# Side chains at a minibinder interface

The target is a lipocalin-like domain-containing protein from Prevotellaceae.

Target sequence: MKRLLYIIIGVTLLLASCGTEDSDNGNLDGFWQMTSSPGITWAFQGRILELRDVKKVHQDIVMSFTREGDKLMLSDPYRVDRDSDDVALQNADLLIPYGISDTTTEFYISELTSSRMVLDNSASHLEFRKY

Starting minibinder sequence: MEKYNAVIRIKYKDGEEIPGQFFNKNGNKYIVDGDLDSVYIPLYDENGKKALSIEISFEKFEKIVEEFKKEVKGKDLSSEEFSQKFAELVVKSQ

Predicted structure:
């Protein structure tokens, strides 16, 4: 069931509402549904990228990210489980379903709006919509 | 204390979890529909490894968010610095 994808009853928590600039991540922050595989979500918060599969077929992954202009750099993948220690990944086998081809991967941000993200590199073209 | 980066996950009473997110002054929404149970907050160290995790009621989460708003008011922080500040408040609330 996609409890929250089609109904917007928003609780907006404005954490920096009084006179601060937008975050340096801009529209990137939040969670994104991959359009080619809608069970796959990417969620950016701070410097942490969460990769999840709502169908629970693929293992949850956490990576670090940085953004500089139109470059998005992903690194340090861990397989994560609530009940056990994280396991650092030594290869990209578990990342492939999420559209990521290496443990350190650079994407060009070809489009980023409040509702759409397109990421490209030599190996991949990924399209997302924002929840 | 050590610097941590917090991630927010909303857990419902039927056990479903969805990603939450930190909000900036422009607001990103998380959609709240149905019976909320708790908020799961894994804390990641500077290398991106989970150092600890905390689960709190939604009521306690909302109180921490209100304290966080006061703490960051008027400050020009990066997204990572917001996450680190929030993690600090979560840890202190325990």

Every structure and every effect on binding described here is computed rather than measured.

## The binder's long loop and its surroundings

The first trial makes Val32Thr, at a binder loop residue with no lasting target contact. Is this variant a poorer binder than the starting design? No, it is predicted to be equivalent, and the start remains the running best. Thr32 also stays clear of the target, though the pose shifts and binder Phe22 settles against target Asp29 and Phe31. The added hydroxyl apparently finds no partner across the interface.

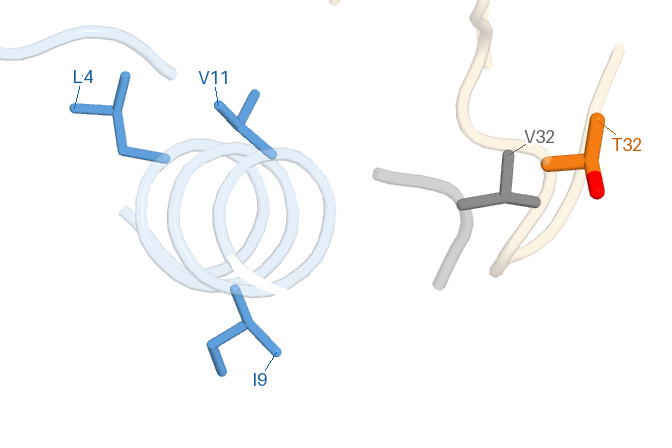
Val32Thr, with the old side chain in gray, the new one in orange, and target Leu4, Ile9 and Val11 in blue. These views use one predicted model apiece and draw its polar contacts as dashes; some don't hold up in repeat predictions, and the text doesn't count them.

Binder Lys25 grazes target Ala16, Thr20, Glu21 and Asp22, while Glu80, in the binder's second helix, forms a salt bridge with target Arg47. Do Lys25Phe and Glu80Asp together raise, lower or preserve binding? They lower it in the prediction, and no reliable pose emerges. The shorter aspartate may struggle to reach Arg47, or phenylalanine may suit the acidic neighbours poorly.

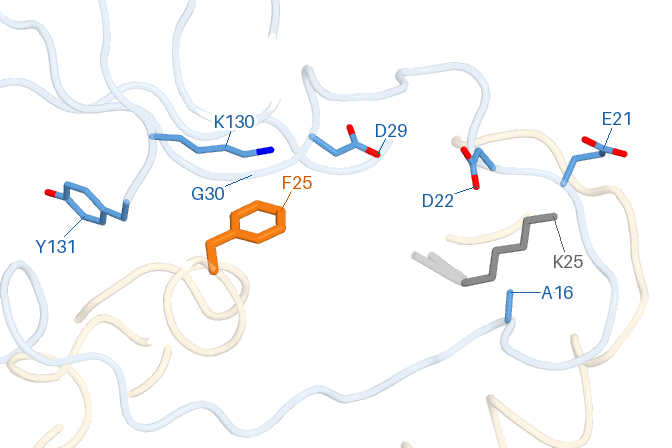
Lys25Phe laid onto the earlier pose, with target Ala16, Glu21, Asp22 and Lys130.

Gln21, in the binder's loop, rests against target Gly30. Does Gln21Met impair binding? No, it improves predicted binding, and the variant becomes the running best. Methionine trades a polar amide for a flexible, nonpolar side chain. In the shifted pose, however, it only brushes target Val11 and Gln45, so its contacts do not explain the gain.

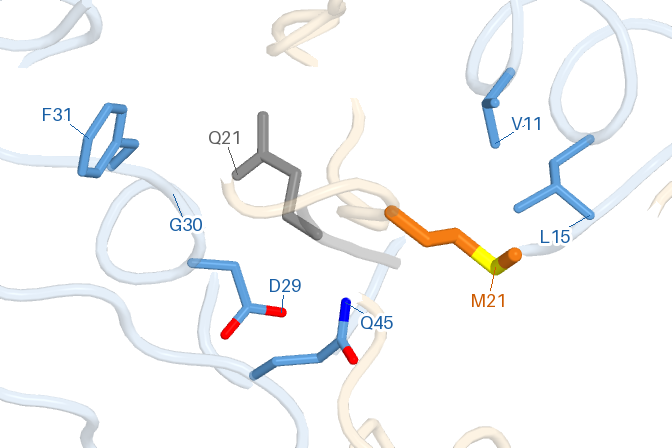
Gln21Met, with target Val11, Gly30, Phe31 and Gln45.

Binder Val32 now lightly touches target Ile7. Does Val32Tyr improve complementarity at the interface? No, modelled binding is about the same, and the running best stands. Tyr32 makes no stable contact. As the pose shifts, binder Met21 replaces Phe22 against target Gly30, and binder Ile31 leaves target Ile8. Position 32 seems tolerant because it contributes so little to the interface.

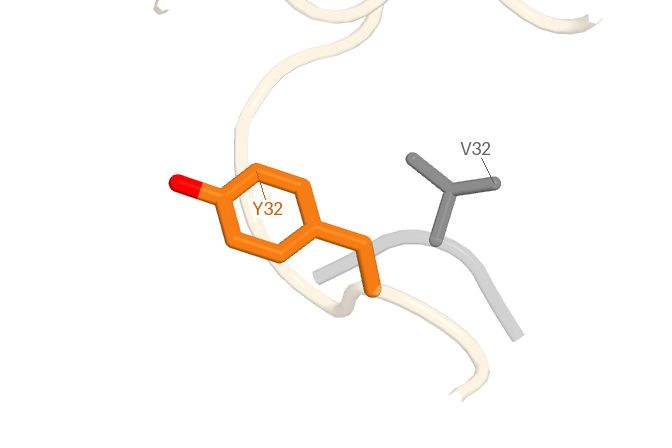
Val32Tyr, with no target residue near enough to draw.

In the same loop, Gly20 currently has no steady partner, while Phe22 lies against target Gly30 and Phe31. True or false: Gly20Tyr with Phe22Asp makes a weaker binder? True, it is predicted to be far weaker, with no dependable pose. Aspartate puts a charge where an aromatic ring packed, and tyrosine may crowd the space around the former glycine. Either could be responsible.

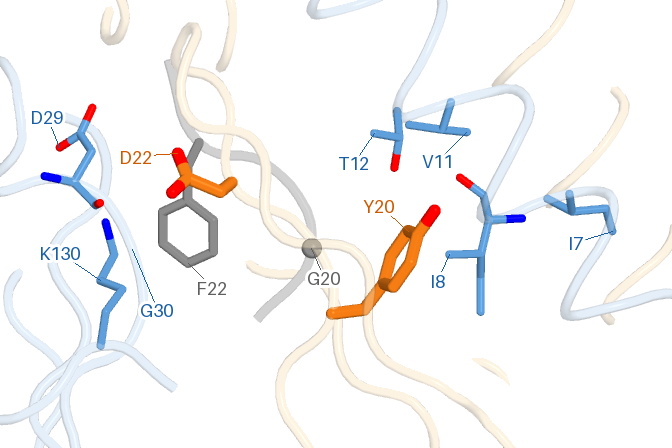
Gly20Tyr and Phe22Asp, with target Ile8, Val11, Thr12, Asp29 and Gly30.

## Strands, loops and helix around the target's sheet

Tyr12, in the binder's first strand, has no regular target contact, and binder loop residue Asn47 skims target Arg47, Ser64, Asp76 and Tyr78. Is the variant with Tyr12Trp and Asn47Trp a poorer binder than the running best? Yes, a much poorer one by computation, and its placement is uncertain. Neither old residue holds the target firmly, so the bulky rings may instead crowd the interface or disturb the binder's fold.

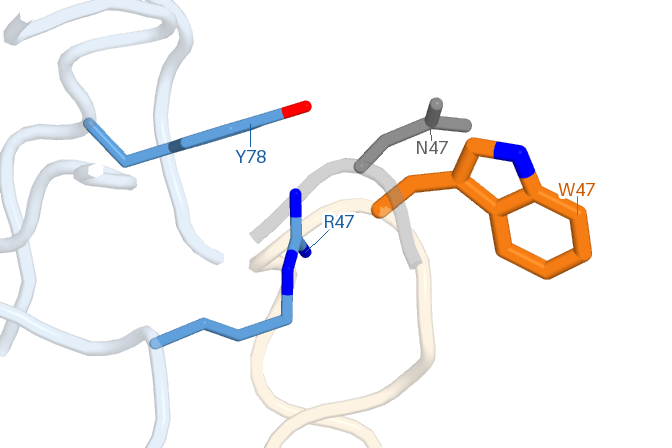
Asn47Trp, with target Arg47 and Tyr78.

The next trial combines Phe22Trp, Ile31Glu and Glu80Gln. Binder Phe22 contacts target Gly30 and Phe31, and Glu80 pairs with target Arg47. Binder loop residue Ile31 lies along target Ile7, Ile8 and Ile9, sharing a backbone hydrogen bond with Ile7. Is binding raised, lowered or preserved? It is predicted to fall sharply, leaving no trustworthy pose. A charge among isoleucines, a lost salt bridge and a larger ring are all plausible causes that this trial cannot separate.

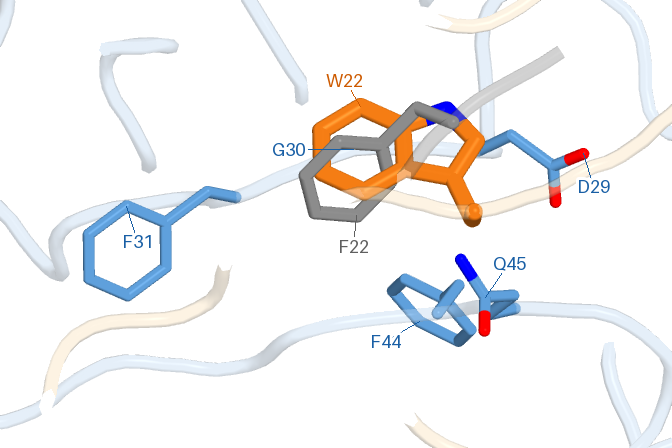
Phe22Trp superimposed on the earlier pose, with target Gly30, Phe31, Phe44 and Gln45.

While binder Ile31 lines those isoleucines, Tyr44 in the third strand presses on target Ile48 and Val62. Do Ile31Leu and Tyr44Ile impair binding? Yes, computed binding is severely impaired, and the binder cannot be placed with confidence. Both replacements are hydrophobic, so shape probably matters: leucine branches differently from isoleucine, and isoleucine lacks tyrosine's reach and flat face.

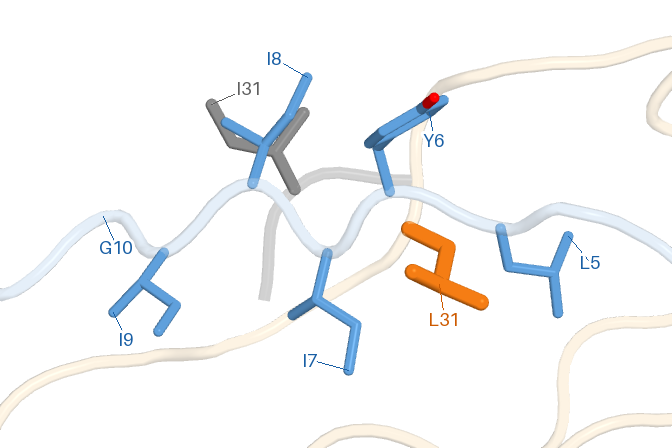
Ile31Leu, with the target stretch from Leu5 to Gly10.

Arg9, in the binder's first strand, forms a salt bridge with target Glu50 but sits near the like charges of target Arg52 and Arg82. Binder Tyr12 and Lys25 have no persistent contacts at this point. Do Arg9Lys, Tyr12Ile and Lys25Asn improve complementarity? No, predicted binding worsens greatly, and the pose is unresolved. Lysine retains the repelling charge and may pair less well with Glu50, although losing the Tyr12 ring could also unsettle the binder itself.

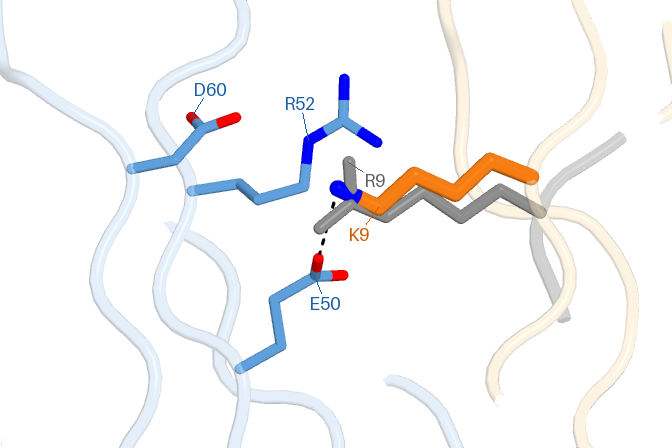
Arg9Lys, with target Glu50, Arg52 and Asp60.

Ser79, in the binder's second helix, hydrogen-bonds to target Ser23, Asp24 and Asp29. True or false: Ser79Glu weakens binding? True, the expected loss is large, and no convincing pose remains. Here a single mutation is responsible. A small hydroxyl can donate a hydrogen bond to aspartate, whereas the longer, negative glutamate probably both crowds and repels this acidic site.

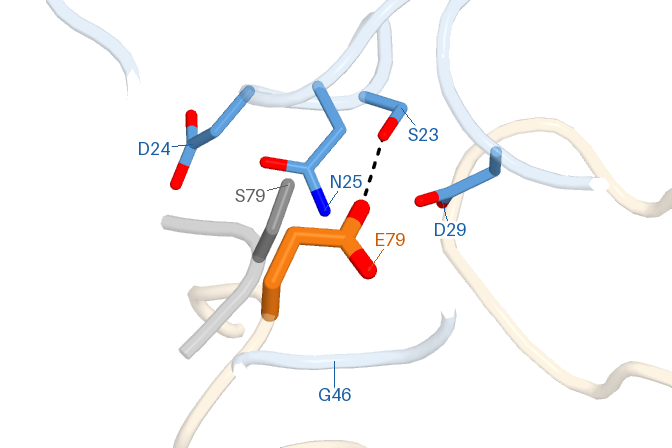
Ser79Glu, with target Ser23, Asp24, Asn25, Asp29 and Gly46.

Ile18, in the binder's second strand, leans on target Leu4. Is the Ile18Lys variant a poorer binder than the running best? No, it is modelled as roughly equivalent, and it is not carried forward. The pose moves, Lys18 just reaches target Tyr131, and binder Ile31 loses target Ile8. Binder Arg9 also moves away from target Arg82, so reduced repulsion may offset the lost packing.

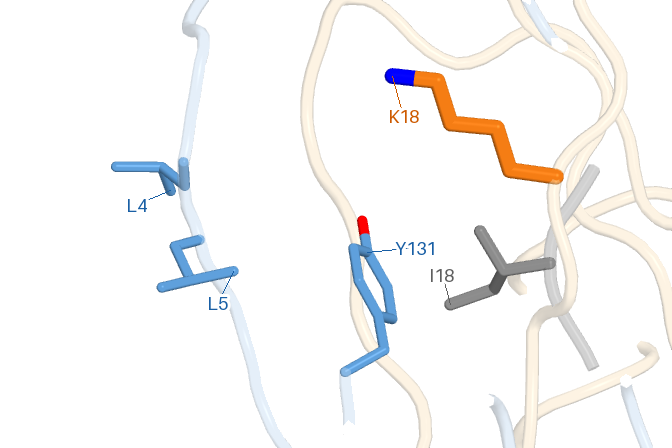
Ile18Lys, with target Leu4, Leu5 and Tyr131.

Now consider Arg9His, Val32Tyr and Asp35Glu. In the running best, binder Arg9 still pairs with target Glu50 beside Arg52 and Arg82. In the binder's loop, Val32 grazes target Ile7 and Asp35 has no steady partner. Does the combination raise, lower or preserve binding? It raises predicted binding, and all three mutations enter the running best.

His9 hydrogen-bonds to target Glu50 and Arg52, while binder Tyr32 and Glu35 make no lasting contact. The shifted pose brings binder Phe23, Asn28 and Phe68 against target Gln45, Phe31 and Cys18, respectively. Mostly neutral histidine plausibly keeps a bond to Glu50 while easing repulsion. Val32Tyr alone made little difference, but no trial isolates Arg9His.

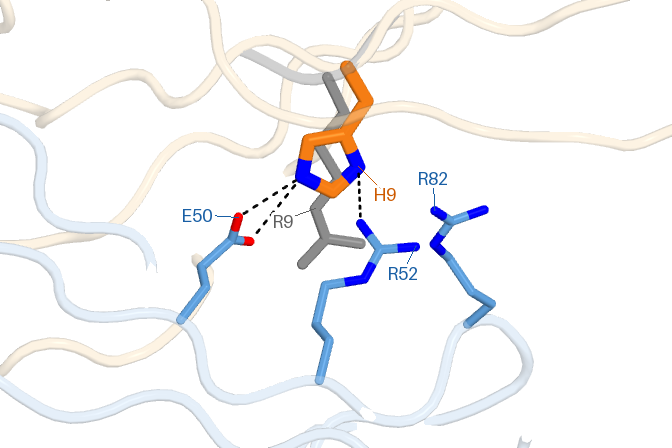
Arg9His, with target Glu50, Arg52 and Arg82.

## The binder's first helix and the loop near the target's termini

Phe58, in the binder's first helix, makes glancing contact with target Gly10. Does Phe58Tyr impair binding? No, it improves computed binding and joins the running best. Tyr58 itself has no stable target contact, so the benefit seems indirect. Binder His9 gains a hydrogen bond to target Arg82, the Gly20 backbone bonds to target Gln45, and Met21 meets target Gly30. Meanwhile, binder Phe23 leaves target Gln45, and Ser79 loses its bond to target Ser23.

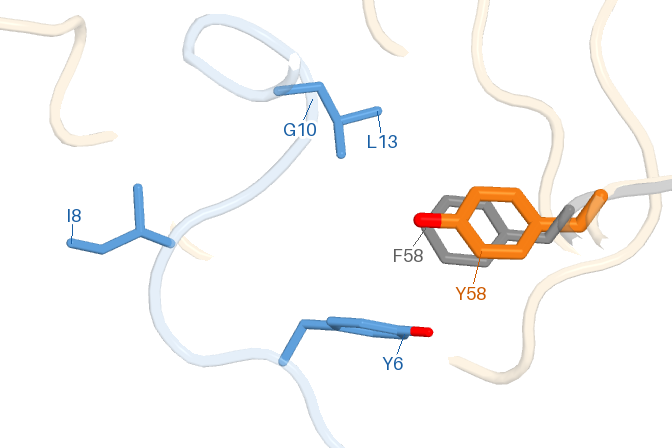
Phe58Tyr, with target Tyr6, Ile8, Gly10 and Leu13.

Binder loop residue Asn24 brushes target Thr12 and Lys130, while Ser57 in the fourth strand has no consistent contact. Do Asn24Asp and Ser57Pro improve complementarity? No, modelled binding becomes much worse. Asp24 only skims target Gln33 and Pro38, and Pro57 finds no partner. In the altered pose, binder His9 loses its bond to target Arg82, and Pro19 leaves target Phe31. Proline, lacking a backbone NH, may disrupt the strand, or the new charge may displace the loop.

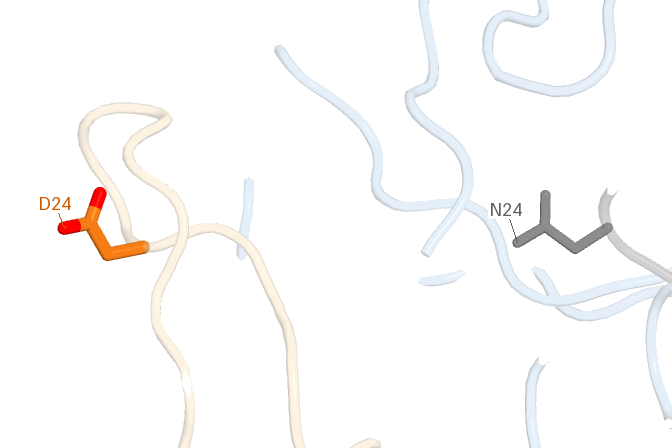
Asn24Asp, with the old binder laid onto the new pose and no target residue close enough to draw.

The backbone of binder Gly20 bonds to target Gln45. Further along the loop, Asn28 touches target Phe31 and Lys130 and bonds to the Phe31 backbone. True or false: Gly20Ala with Asn28Lys makes a weaker binder? False, it is predicted to be stronger, and it becomes the running best.

Ala20 keeps the Gln45 bond and adds packing against target Val11. Lys28 pairs backbone to backbone with target Tyr131, while binder Asn24 takes up the bond to target Phe31 and Met21 reaches target Ala43. Alanine's methyl may fill a small gap and steady the loop, though the credit belongs to the two mutations jointly.

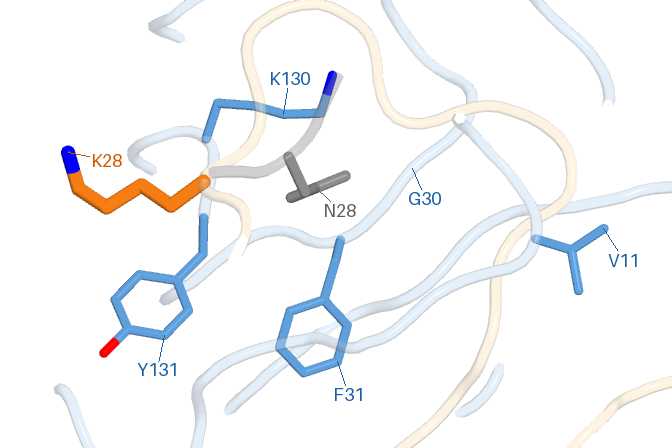
Asn28Lys, with target Gly30, Phe31, Lys130 and Tyr131.

Binder Met21 now nestles against target Gly30, Ala43 and Gln45, with its backbone bonded to target Thr12. Binder loop residue Asn26 bonds to the backbone of target Ser114, and Val65 in the first helix has no steady partner. Do Met21Ala, Asn26Tyr and Val65Thr give a poorer binder? Yes, the prediction is far poorer. The pose shifts, Ala21 scarcely reaches Gln45, and Tyr26 loses Ser114. Thr65 gains contact with target Leu14, but the losses along the loop probably outweigh it.

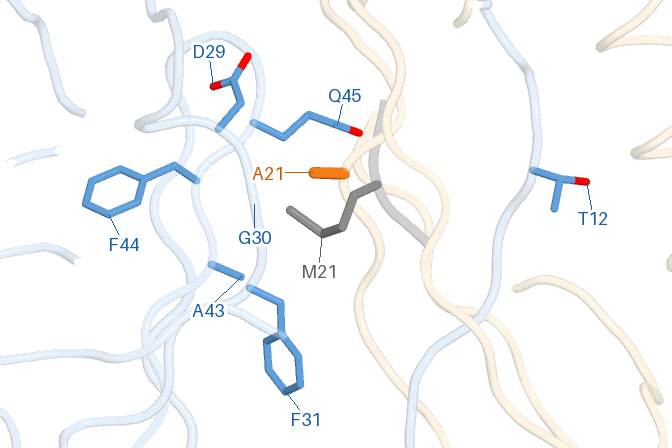
Met21Ala, with target Thr12, Gly30, Ala43 and Gln45.

Phe68, also in the binder's first helix, sits against target Leu15. Does Phe68Trp raise, lower or preserve binding? It lowers predicted binding greatly. Trp68 merely grazes target Ser17, and the pose shifts. Binder Asn24 loses target Gly30 and Phe31, and Lys25 loses its backbone bond to target Lys130. The larger ring probably fits poorly against Leu15, with effects that spread to the loop.

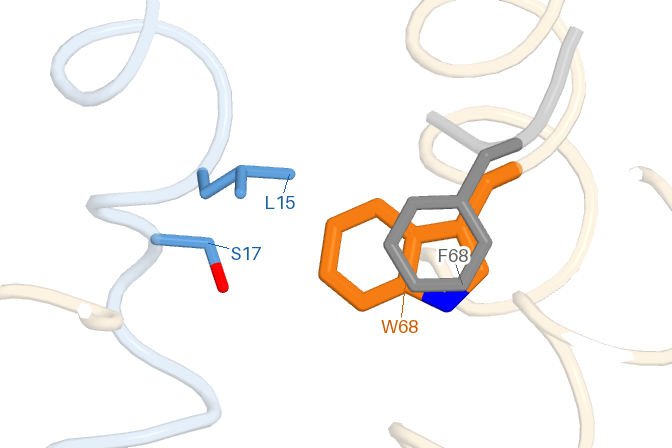
Phe68Trp, with target Leu15 and Ser17.

## The whole interface

The overall best design carries Arg9His, Gly20Ala, Gln21Met, Asn28Lys, Val32Tyr, Asp35Glu and Phe58Tyr. It is predicted to bind far better than the start, with a confidently modelled interface.

Final sequence: MEKYNAVIHIKYKDGEEIPAMFFNKNGKKYIYDGELDSVYIPLYDENGKKALSIEISYEKFEKIVEEFKKEVKGKDLSSEEFSQKFAELVVKSQ

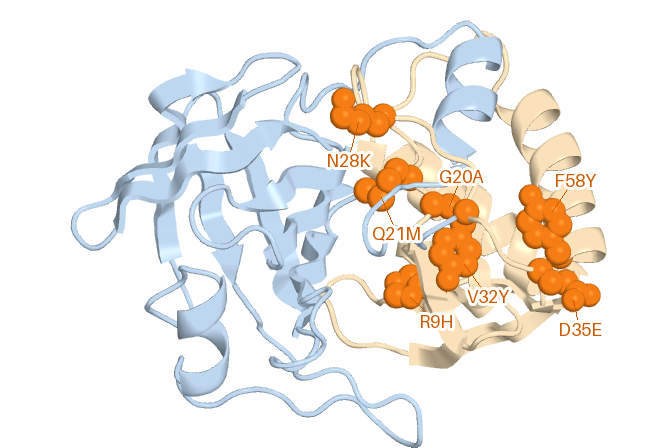
The final complex, with the target in pale blue, the binder in pale orange and side chains that differ from the start as orange spheres.

What, then, does this target want from a binder? Single mutations give the clearest evidence. The predictions favor a small hydrogen-bonding serine at binder position 79, facing target Asp24 and Asp29, and phenylalanine at 68, against target Leu15. They also favor flexible, nonpolar methionine at 21 and, apparently indirectly, tyrosine at 58.

Combined mutations suggest the rest less firmly. The favored design has histidine at 9, amid target Glu50, Arg52 and Arg82, and glutamate at 80 to reach target Arg47. It places a small alanine at 20 beside target Val11, and aromatic rings at 22 and 44, the former on target Leu15 and Gln45 and the latter on target Ile48 and Val62. Its loop retains Ile31 and uses Asn24, Asn26 and Lys28 to hydrogen-bond to the target's backbone.

The predictions argue most directly against glutamate at 79 and tryptophan at 68. More tentatively, they disfavor acids at 22 and 31, bulky rings at 20 and 47, a shortened side chain at 21 and proline at 57. Even a chemically conservative mutation can be costly in these models when the original side chain already fits.